How does a small helical protein grip a surface where oily side chains lie among charged ones? The site on this DUF559 domain-containing protein is mostly helical, and it mixes leucine, phenylalanine and alanine with arginines and acidic residues. A binder must cover the nonpolar parts while accommodating the charges beside them.

The target sequence is: MVVHHPRHLERTSHRRFPVTPIPRTLLDFASRASLTQVRRALAEADYRELLDLETIEAALGAGRPGSARLREALKSHQPRLARTRSRTERAFLALCESAGIPLPEINVKIGGWEVDALWRKERLAVELDGDRNHRTRAQTRRDRRKELFLRSIGFTAVRYAEDQVLDEGDSVLADVVARLAEAG

The starting binder, a 71-residue minibinder, is: NDEDRDEEIEEMEERKEELEEEAAEELDESDRDAAYDAFDMLFSVFKRDGGSDPETFYEILKRAFLRFLER

Structure prediction before any mutation:
Amino acid sequence: MVVHHPRHLERTSHRRFPVTPIPRTLLDFASRASLTQVRRALAEADYRELLDLETIEAALGAGRPGSARLREALKSHQPRLARTRSRTERAFLALCESAGIPLPEINVKIGGWEVDALWRKERLAVELDGDRNHRTRAQTRRDRRKELFLRSIGFTAVRYAEDQVLDEGDSVLADVVARLAEAG
Amino acid sequence: NDEDRDEEIEEMEERKEELEEEAAEELDESDRDAAYDAFDMLFSVFKRDGGSDPETFYEILKRAFLRFLER
Repeated sequence: MVVHHPRHLERTSHRRFPVTPIPRTLLDFASRASLTQVRRALAEADYRELLDLETIEAALGAGRPGSARLREALKSHQPRLARTRSRTERAFLALCESAGIPLPEINVKIGGWEVDALWRKERLAVELDGDRNHRTRAQTRRDRRKELFLRSIGFTAVRYAEDQVLDEGDSVLADVVARLAEAG
Repeated sequence: NDEDRDEEIEEMEERKEELEEEAAEELDESDRDAAYDAFDMLFSVFKRDGGSDPETFYEILKRAFLRFLER
């Protein structure tokens, strides 16, 4: 196998968009995999928060192997995203309601970020994740950037996994109550 | 069958680790982190797909790595 080494890399660009080859990786996979396998790859990428539909659609094109299969998989993938987050959000709201604490705002856009639950007066931001056993490097990096932003505007940021909300609700509630009291 | 699959998963993990080491040597921090995410995603897909084999996994993984090098 011959590895191609570019002789001259352009290093003068001062500003780079964070460009990941995940869309090309999915396309390469789609050129060799069944539709079922491609659907699983989309689900995994989405779960890991690696999926950016704009960049995937930009990578698709006539004559690119795998485009038709990836496009077909995308059509069946989109309806599943809202359910998981909605379930955890509902469970979290139910915990807050049962405790008689003020309910947070849900899905708040602030500074280009989306925060799952927010107590604006108390300056508490809550992120509600899926299965914490599948936290990716990209998720971790994005989480750190979001946390830094939230702190820069005076918020405390905490994170709970779906299983914590569903199975350890008393502990989650106790932590929320403690954080709200610290603000007061 | 389960034992054979466990061996295949182990081989795929070893191949992933090899490319992770290469990525650490060849890529800057931002590209390296993105490559690791791509490798982990692919590994999860292949691990759950009983019809995939380690050679196909490694070929796809190497292609993904080469796309990072081309950037």

Every structure and every effect on binding described here is computed, not measured. Substitutions always refer to the binder, which begins with its second and third helices facing the target.

Problem: We need a binder at least as good as the running best, for now the starting design. Does p.Arg67Ile clear that bar?

Solution: Yes, it is predicted to surpass it by a wide margin and becomes the running best. Arg67, in the binder's third helix, forms a salt bridge with target Asp28 but also sits near the positive Arg24. Isoleucine lies against both without bringing a charge. The pose shifts, and binder Arg63 takes up a bridge to Asp28. The gain plausibly comes from relieving repulsion while the acid keeps a partner.

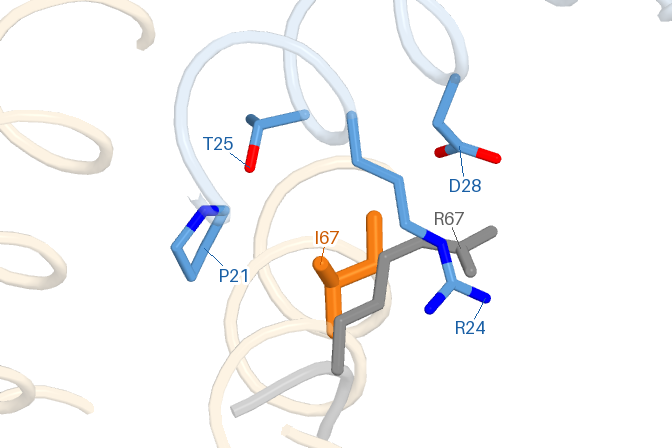
The p.Arg67Ile site beside target Pro21, Arg24, Thr25 and Asp28, with the old side chain gray, the new one orange and target residues blue. Only one of the repeated predictions is pictured each time, with dashes for its possible hydrogen bonds; the discussion ignores those that don't recur across predictions.

Problem: Would swapping the running best for p.Tyr36Val improve our hit?

Solution: No, it is a lateral change in the predictions, and we leave it behind. Tyr36, in the binder's second helix, has no consistent partner. Valine reaches target Ala138, outside the main site, to no evident benefit.

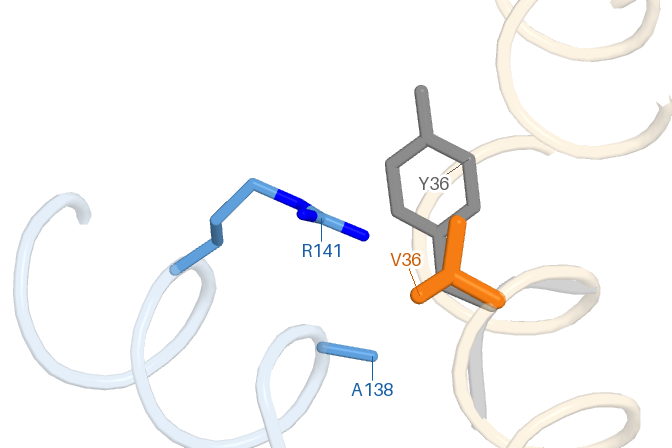
The p.Tyr36Val site near target Ala138 and Arg141, with the old binder superimposed on the new pose.

Problem: Does the binder bind better with p.Ser30Asp + p.Ala34Gln + p.Val45Ala?

Solution: No, predicted binding is worse. All three lie in the second helix. Position 30 stays out of contact, Gln34 gains a hydrogen bond to target Thr20, and Ala45 meets target Arg40 and Ala41 as valine does. The pose moves, and binder Asp49 loses its salt bridge to Arg40. A smaller residue 45 may fill its space less well, but this variant cannot separate the causes.

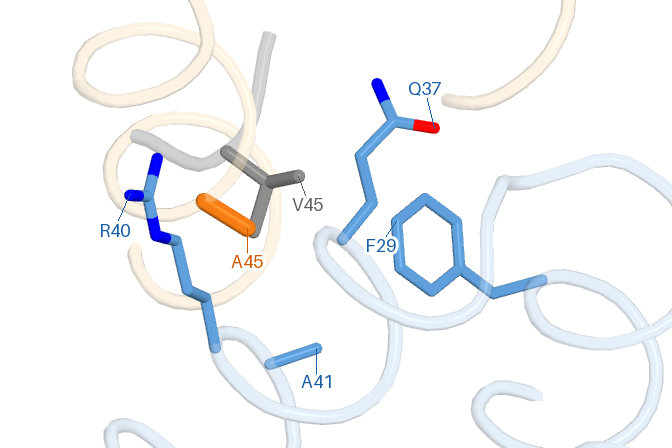
The p.Val45Ala site with target Phe29, Gln37, Arg40 and Ala41.

Problem: Does p.Asp37Lys + p.Leu42Glu + p.Arg63Lys weaken or strengthen binding?

Solution: It is predicted to weaken it greatly, and the variant has no reliable placement on the target. In the running best, Asp37 rests against target Leu50, Leu42 covers Phe29, and Arg63 bridges to Asp28. Putting a carboxylate against an aromatic face could be costly, though the charge reversal at 37 or the shorter base at 63 may also contribute.

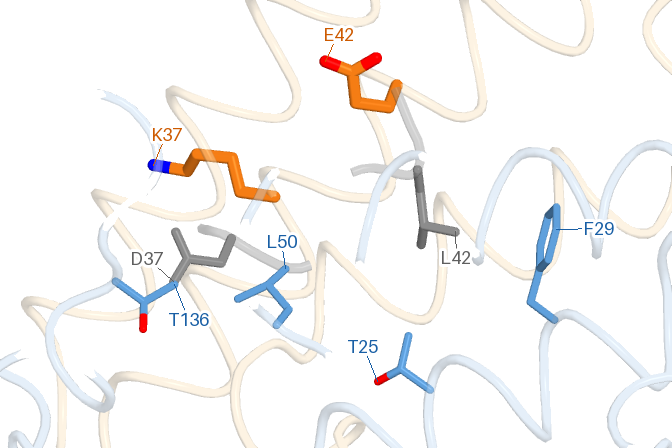
The p.Asp37Lys and p.Leu42Glu sites with target Thr25, Phe29, Leu50 and Thr136, the variant superimposed on the earlier pose.

Problem: Does p.Arg71Ala bind less or more avidly than the running best?

Solution: About equally avidly, by prediction, so the running best stands. The binder's terminal arginine leans on target Pro21, whereas alanine only grazes Pro21 and Arg15. That long side chain appears dispensable.

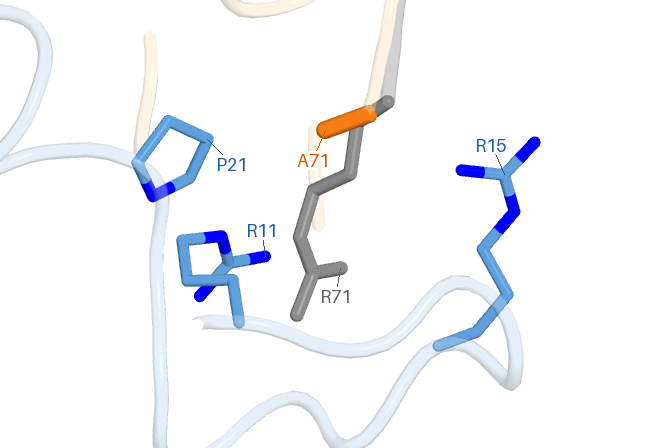
The p.Arg71Ala site near target Arg11, Arg15 and Pro21, with the old binder superimposed on the new pose.

Problem: Is it true that p.Ala38His would impair recognition of the target?

Solution: True, predicted recognition is severely impaired. Ala38, in the second helix, just brushes target Ile22 and Thr25. Histidine presses against both and hydrogen-bonds to Thr25, but the pose shifts. Binder Met41 leaves target Leu26, and binder Ser44 and Asp49 lose polar links to Glu44 and Arg40. The new bond may come at the price of a poorer fit along the helix.

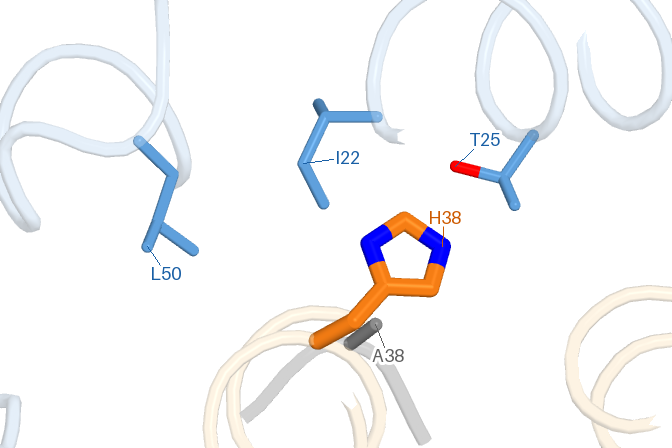
The p.Ala38His site with target Ile22, Thr25 and Leu50.

Problem: Does p.Ala64Arg at least match the running best?

Solution: No, it is predicted to fall far short, with no dependable docking arrangement. Ala64, in the third helix, lightly touches target Thr25. Arginine probably needs more room than this spot offers, and it would return positive charge to the neighborhood of target Arg24.

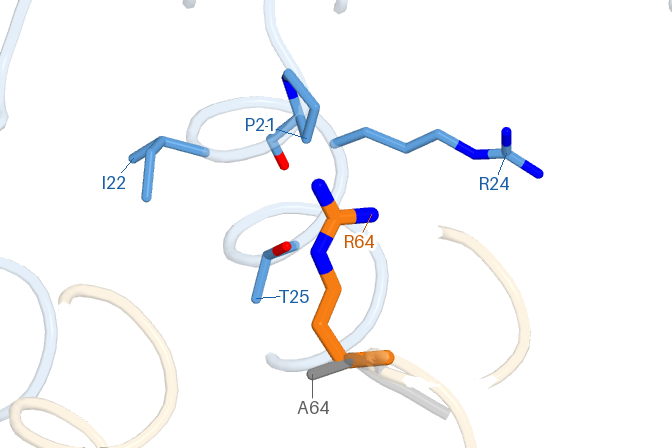
The p.Ala64Arg site with target Pro21, Ile22, Arg24 and Thr25, the variant superimposed on the earlier pose.

Problem: Would moving to p.Ala38Tyr improve our hit?

Solution: No, the predicted change is lateral, so alanine stays. Tyrosine extends alanine's faint contacts into firm ones with target Ile22, Thr25 and Leu26, and hydrogen-bonds to the Thr25 backbone. Size alone therefore cannot explain the histidine result. Both rings cost binder Met41 its contact with Leu26, but tyrosine covers that leucine itself and preserves the pose, which may be why it is tolerated.

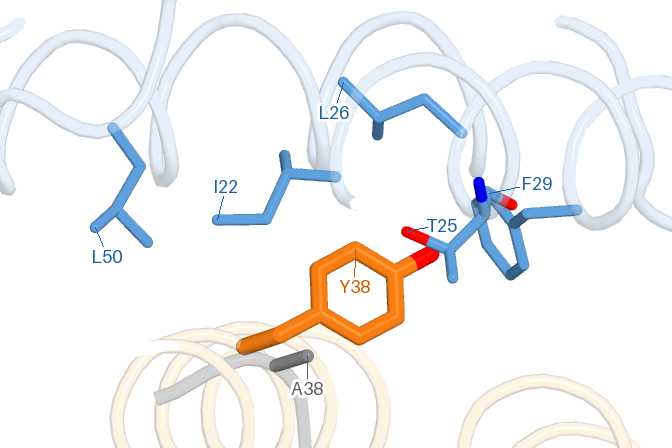
The p.Ala38Tyr site with target Ile22, Thr25, Leu26, Phe29 and Leu50.

Problem: Is the target bound better with p.Arg63Leu?

Solution: No, predicted binding is much worse, and the binder's placement becomes uncertain. Arg63 resembles the original Arg67: it pairs with target Asp28 while lying near a like charge, here Arg32. With isoleucine at 67, however, leucine at 63 removes the remaining bridge to Asp28. That pairing seems to matter more than the nearby repulsion.

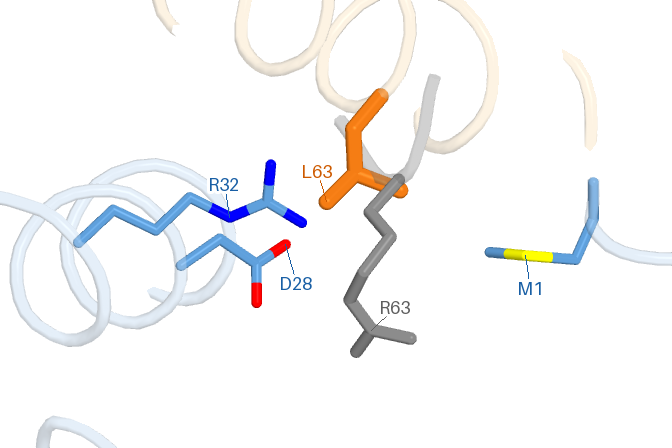
The p.Arg63Leu site with target Met1, Asp28 and Arg32.

Problem: Does p.Asp33Phe + p.Asp37Ala + p.Phe57Leu strengthen or weaken binding?

Solution: It weakens predicted binding. Position 33 has no regular partner before or after, Ala37 retains the contact with target Leu50, and Leu57, in the third helix, gives up a faint touch on Phe29. The pose shifts, but these small contact changes do not explain the loss.

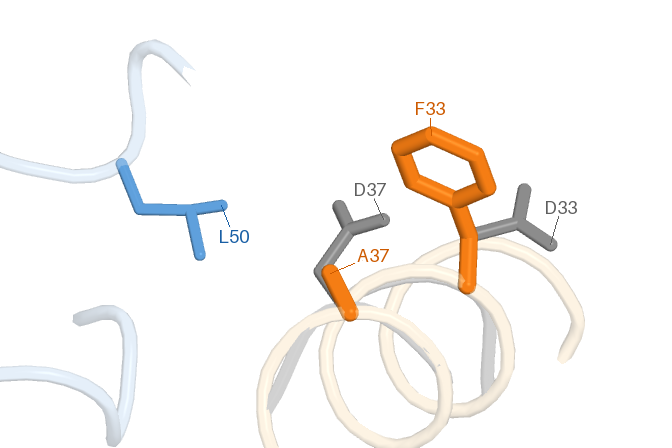
The p.Asp37Ala and p.Asp33Phe sites with target Leu50, the old binder superimposed on the new pose.

Problem: Does p.Asp49Glu bind more or less avidly than the running best?

Solution: Predicted avidity is about equal, and we keep aspartate. From the loop after the second helix, Asp49 hydrogen-bonds to target Gln37 and bridges to Arg40. The longer glutamate trades these for a backbone hydrogen bond with Arg40. In the shifted pose, binder Ser52 bonds to Gln37, perhaps compensating.

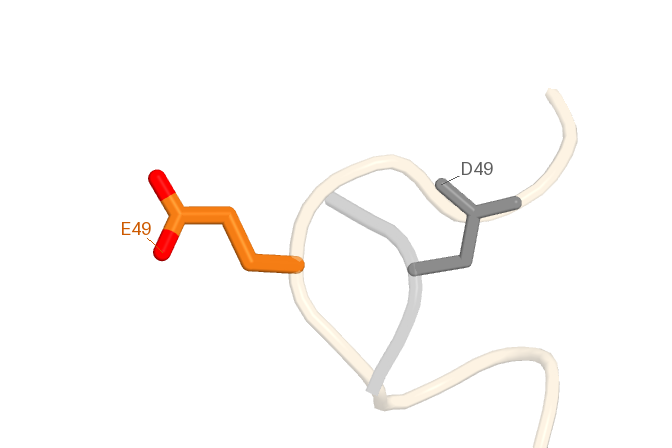
The p.Asp49Glu site, with the old binder superimposed on the new pose and no target residue near enough to draw.

Problem: True or false: would p.Asp40Tyr impair recognition?

Solution: True, recognition is predicted to suffer. Asp40, in the second helix, only skims target Arg48, while tyrosine lies against Arg48 and Thr136. The pose moves and binder Asp49 loses its bridge to Arg40. The extra contact may not repay the removal of negative charge beside an arginine.

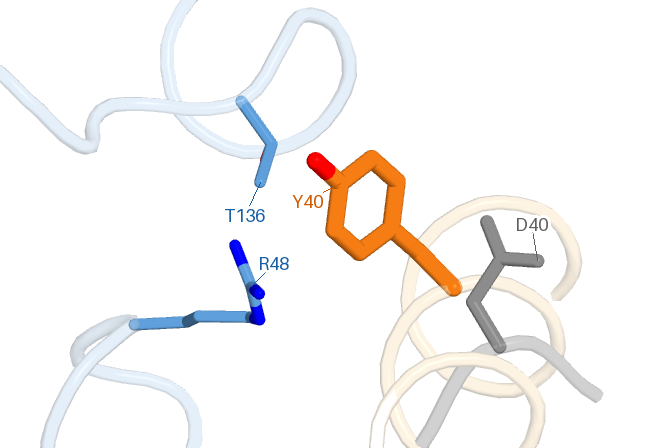
The p.Asp40Tyr site with target Arg48 and Thr136.

Problem: Is p.Phe68Leu at least as good as the running best?

Solution: Yes, it is predicted to match it, though without a gain it is not carried forward. Phe68, late in the third helix, sits on target Pro21. Leucine keeps that contact and adds Val19 as the pose adjusts, suggesting that a nonpolar side chain serves here without being aromatic.

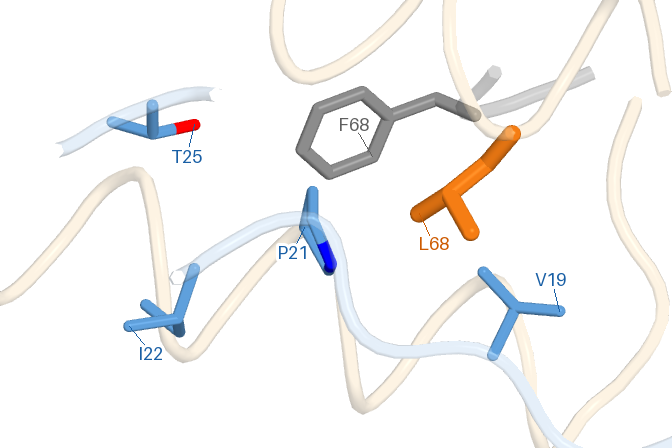
The p.Phe68Leu site with target Val19, Pro21, Ile22 and Thr25.

Problem: Would adopting p.Glu26Met improve our hit?

Solution: No, it is predicted to be a sideways step, and we pass over it. Position 26 belongs to the binder's first helix, where neither side chain makes lasting contact with the target, although the pose does shift.

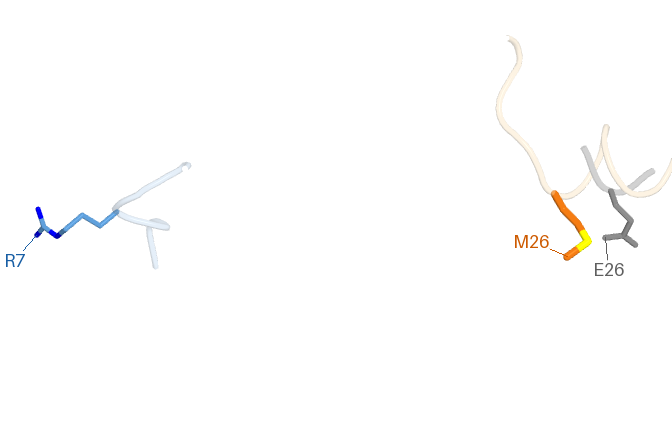
The p.Glu26Met site with target Arg7.

Problem: Does the binder bind better with p.Met41Ile + p.Glu59Ala + p.Arg71Ala?

Solution: Yes, predicted binding is better, and this variant becomes the running best. Met41, in the second helix, stretches across target Leu26, Glu44, Ala45 and Leu50. The branched isoleucine sits more compactly on target Ala41, Glu44 and Ala45. Position 59 has no steady partner either way, and Ala71 still meets Pro21. As the pose shifts, binder Asp40 bridges to target Arg48 and binder Val45 reaches Phe29, while binder Ser44 loses its hydrogen bonds. Since p.Arg71Ala alone is neutral, a better fit at 41 is an attractive explanation, but it is not isolated from the charge removal at 59 or the combined effect.

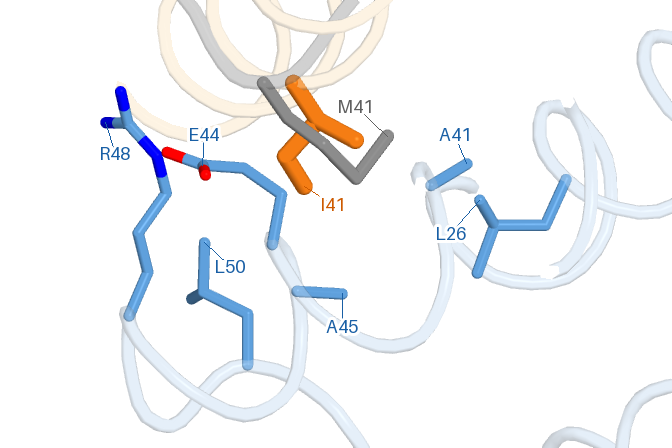
The p.Met41Ile site with target Leu26, Ala41, Glu44, Ala45, Arg48 and Leu50.

Problem: Does p.Asp37Ser + p.Ile60Val + p.Phe68Leu weaken or strengthen binding?

Solution: It sharply weakens predicted binding. Ser37 only grazes target Leu50 and Ile22, Val60 keeps Phe29 but loses Arg32, and Leu68 keeps Pro21 but loses Thr25. The pose also shifts. Each side chain is smaller, so the losses may accumulate. Leucine at 68 is tolerated alone in the previous running best, but we cannot apportion the effect here.

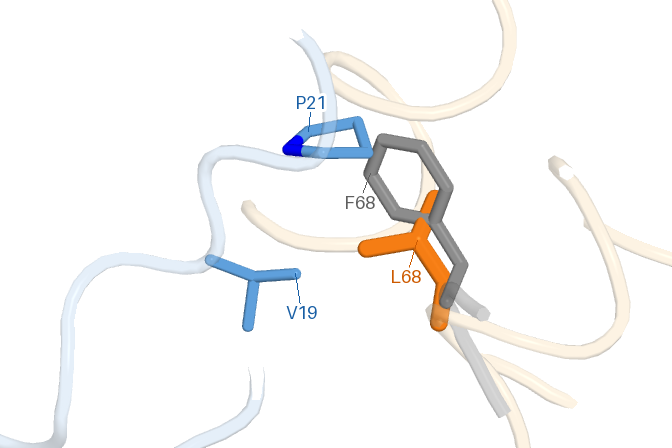
The p.Phe68Leu site with target Val19 and Pro21, the old binder superimposed on the new pose.

Problem: Does p.Ala34Gln + p.Arg48Lys + p.Phe68Arg bind less or more avidly than the running best?

Solution: Far less avidly, by prediction. Gln34 exchanges alanine's contact with target Thr20 for a faint one with Pro21. Binder Lys48 gains a salt bridge to target Glu44, where the arginine merely brushes Arg40. Arg68 abandons Pro21 and Thr25 for Phe17, and in the altered pose binder Ala64 and Ile67 also leave Thr25. Disturbed packing of the third helix is a plausible cause, though no single substitution can be blamed.

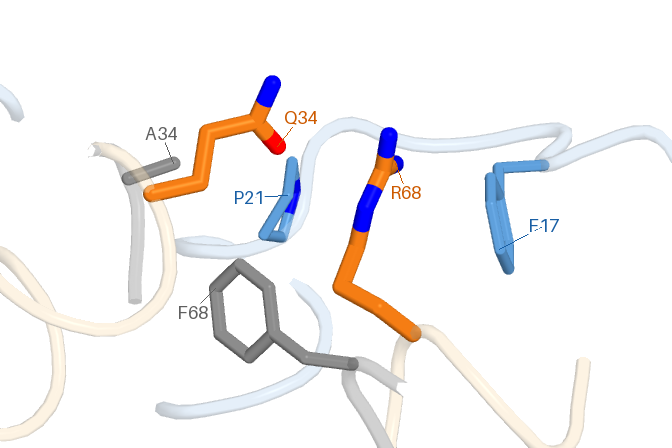
The p.Phe68Arg and p.Ala34Gln sites with target Phe17 and Pro21, the old binder superimposed on the new pose.

The best design overall carries p.Met41Ile + p.Glu59Ala + p.Arg67Ile + p.Arg71Ala. It is predicted to bind far better than the start, with a confidently modelled interface.

Its sequence is: NDEDRDEEIEEMEERKEELEEEAAEELDESDRDAAYDAFDILFSVFKRDGGSDPETFYAILKRAFLIFLEA

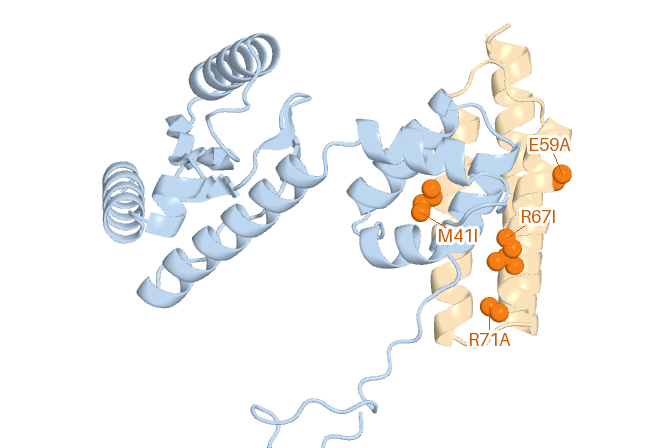
The whole final complex, with the target pale blue, the binder pale orange and side chains that differ from the start as orange spheres.

What, then, does this target want? Along the binder's third helix, the predictions favor uncharged isoleucine at 67 beside target Arg24, arginine at 63 to pair with Asp28, small alanine at 64 against Thr25, and a nonpolar residue at 68 over Pro21. Binder Ile60, Leu42 and Val45 cover target Phe29, and Ile41 sits on target Ala41 and Ala45, although these choices are never tested singly. At the edge, the predictions favor an acid at binder position 40 near target Arg48, with some latitude at 36, 49 and 71.

They disfavor arginine at 64 or 67, histidine at 38, tyrosine at 40 and leucine at 63. More tentatively, they warn against charging the nonpolar positions 42 and 68 or shrinking several contact residues together. An added contact or hydrogen bond is no assurance of better predicted binding, so judge each by what happens to the rest of the interface.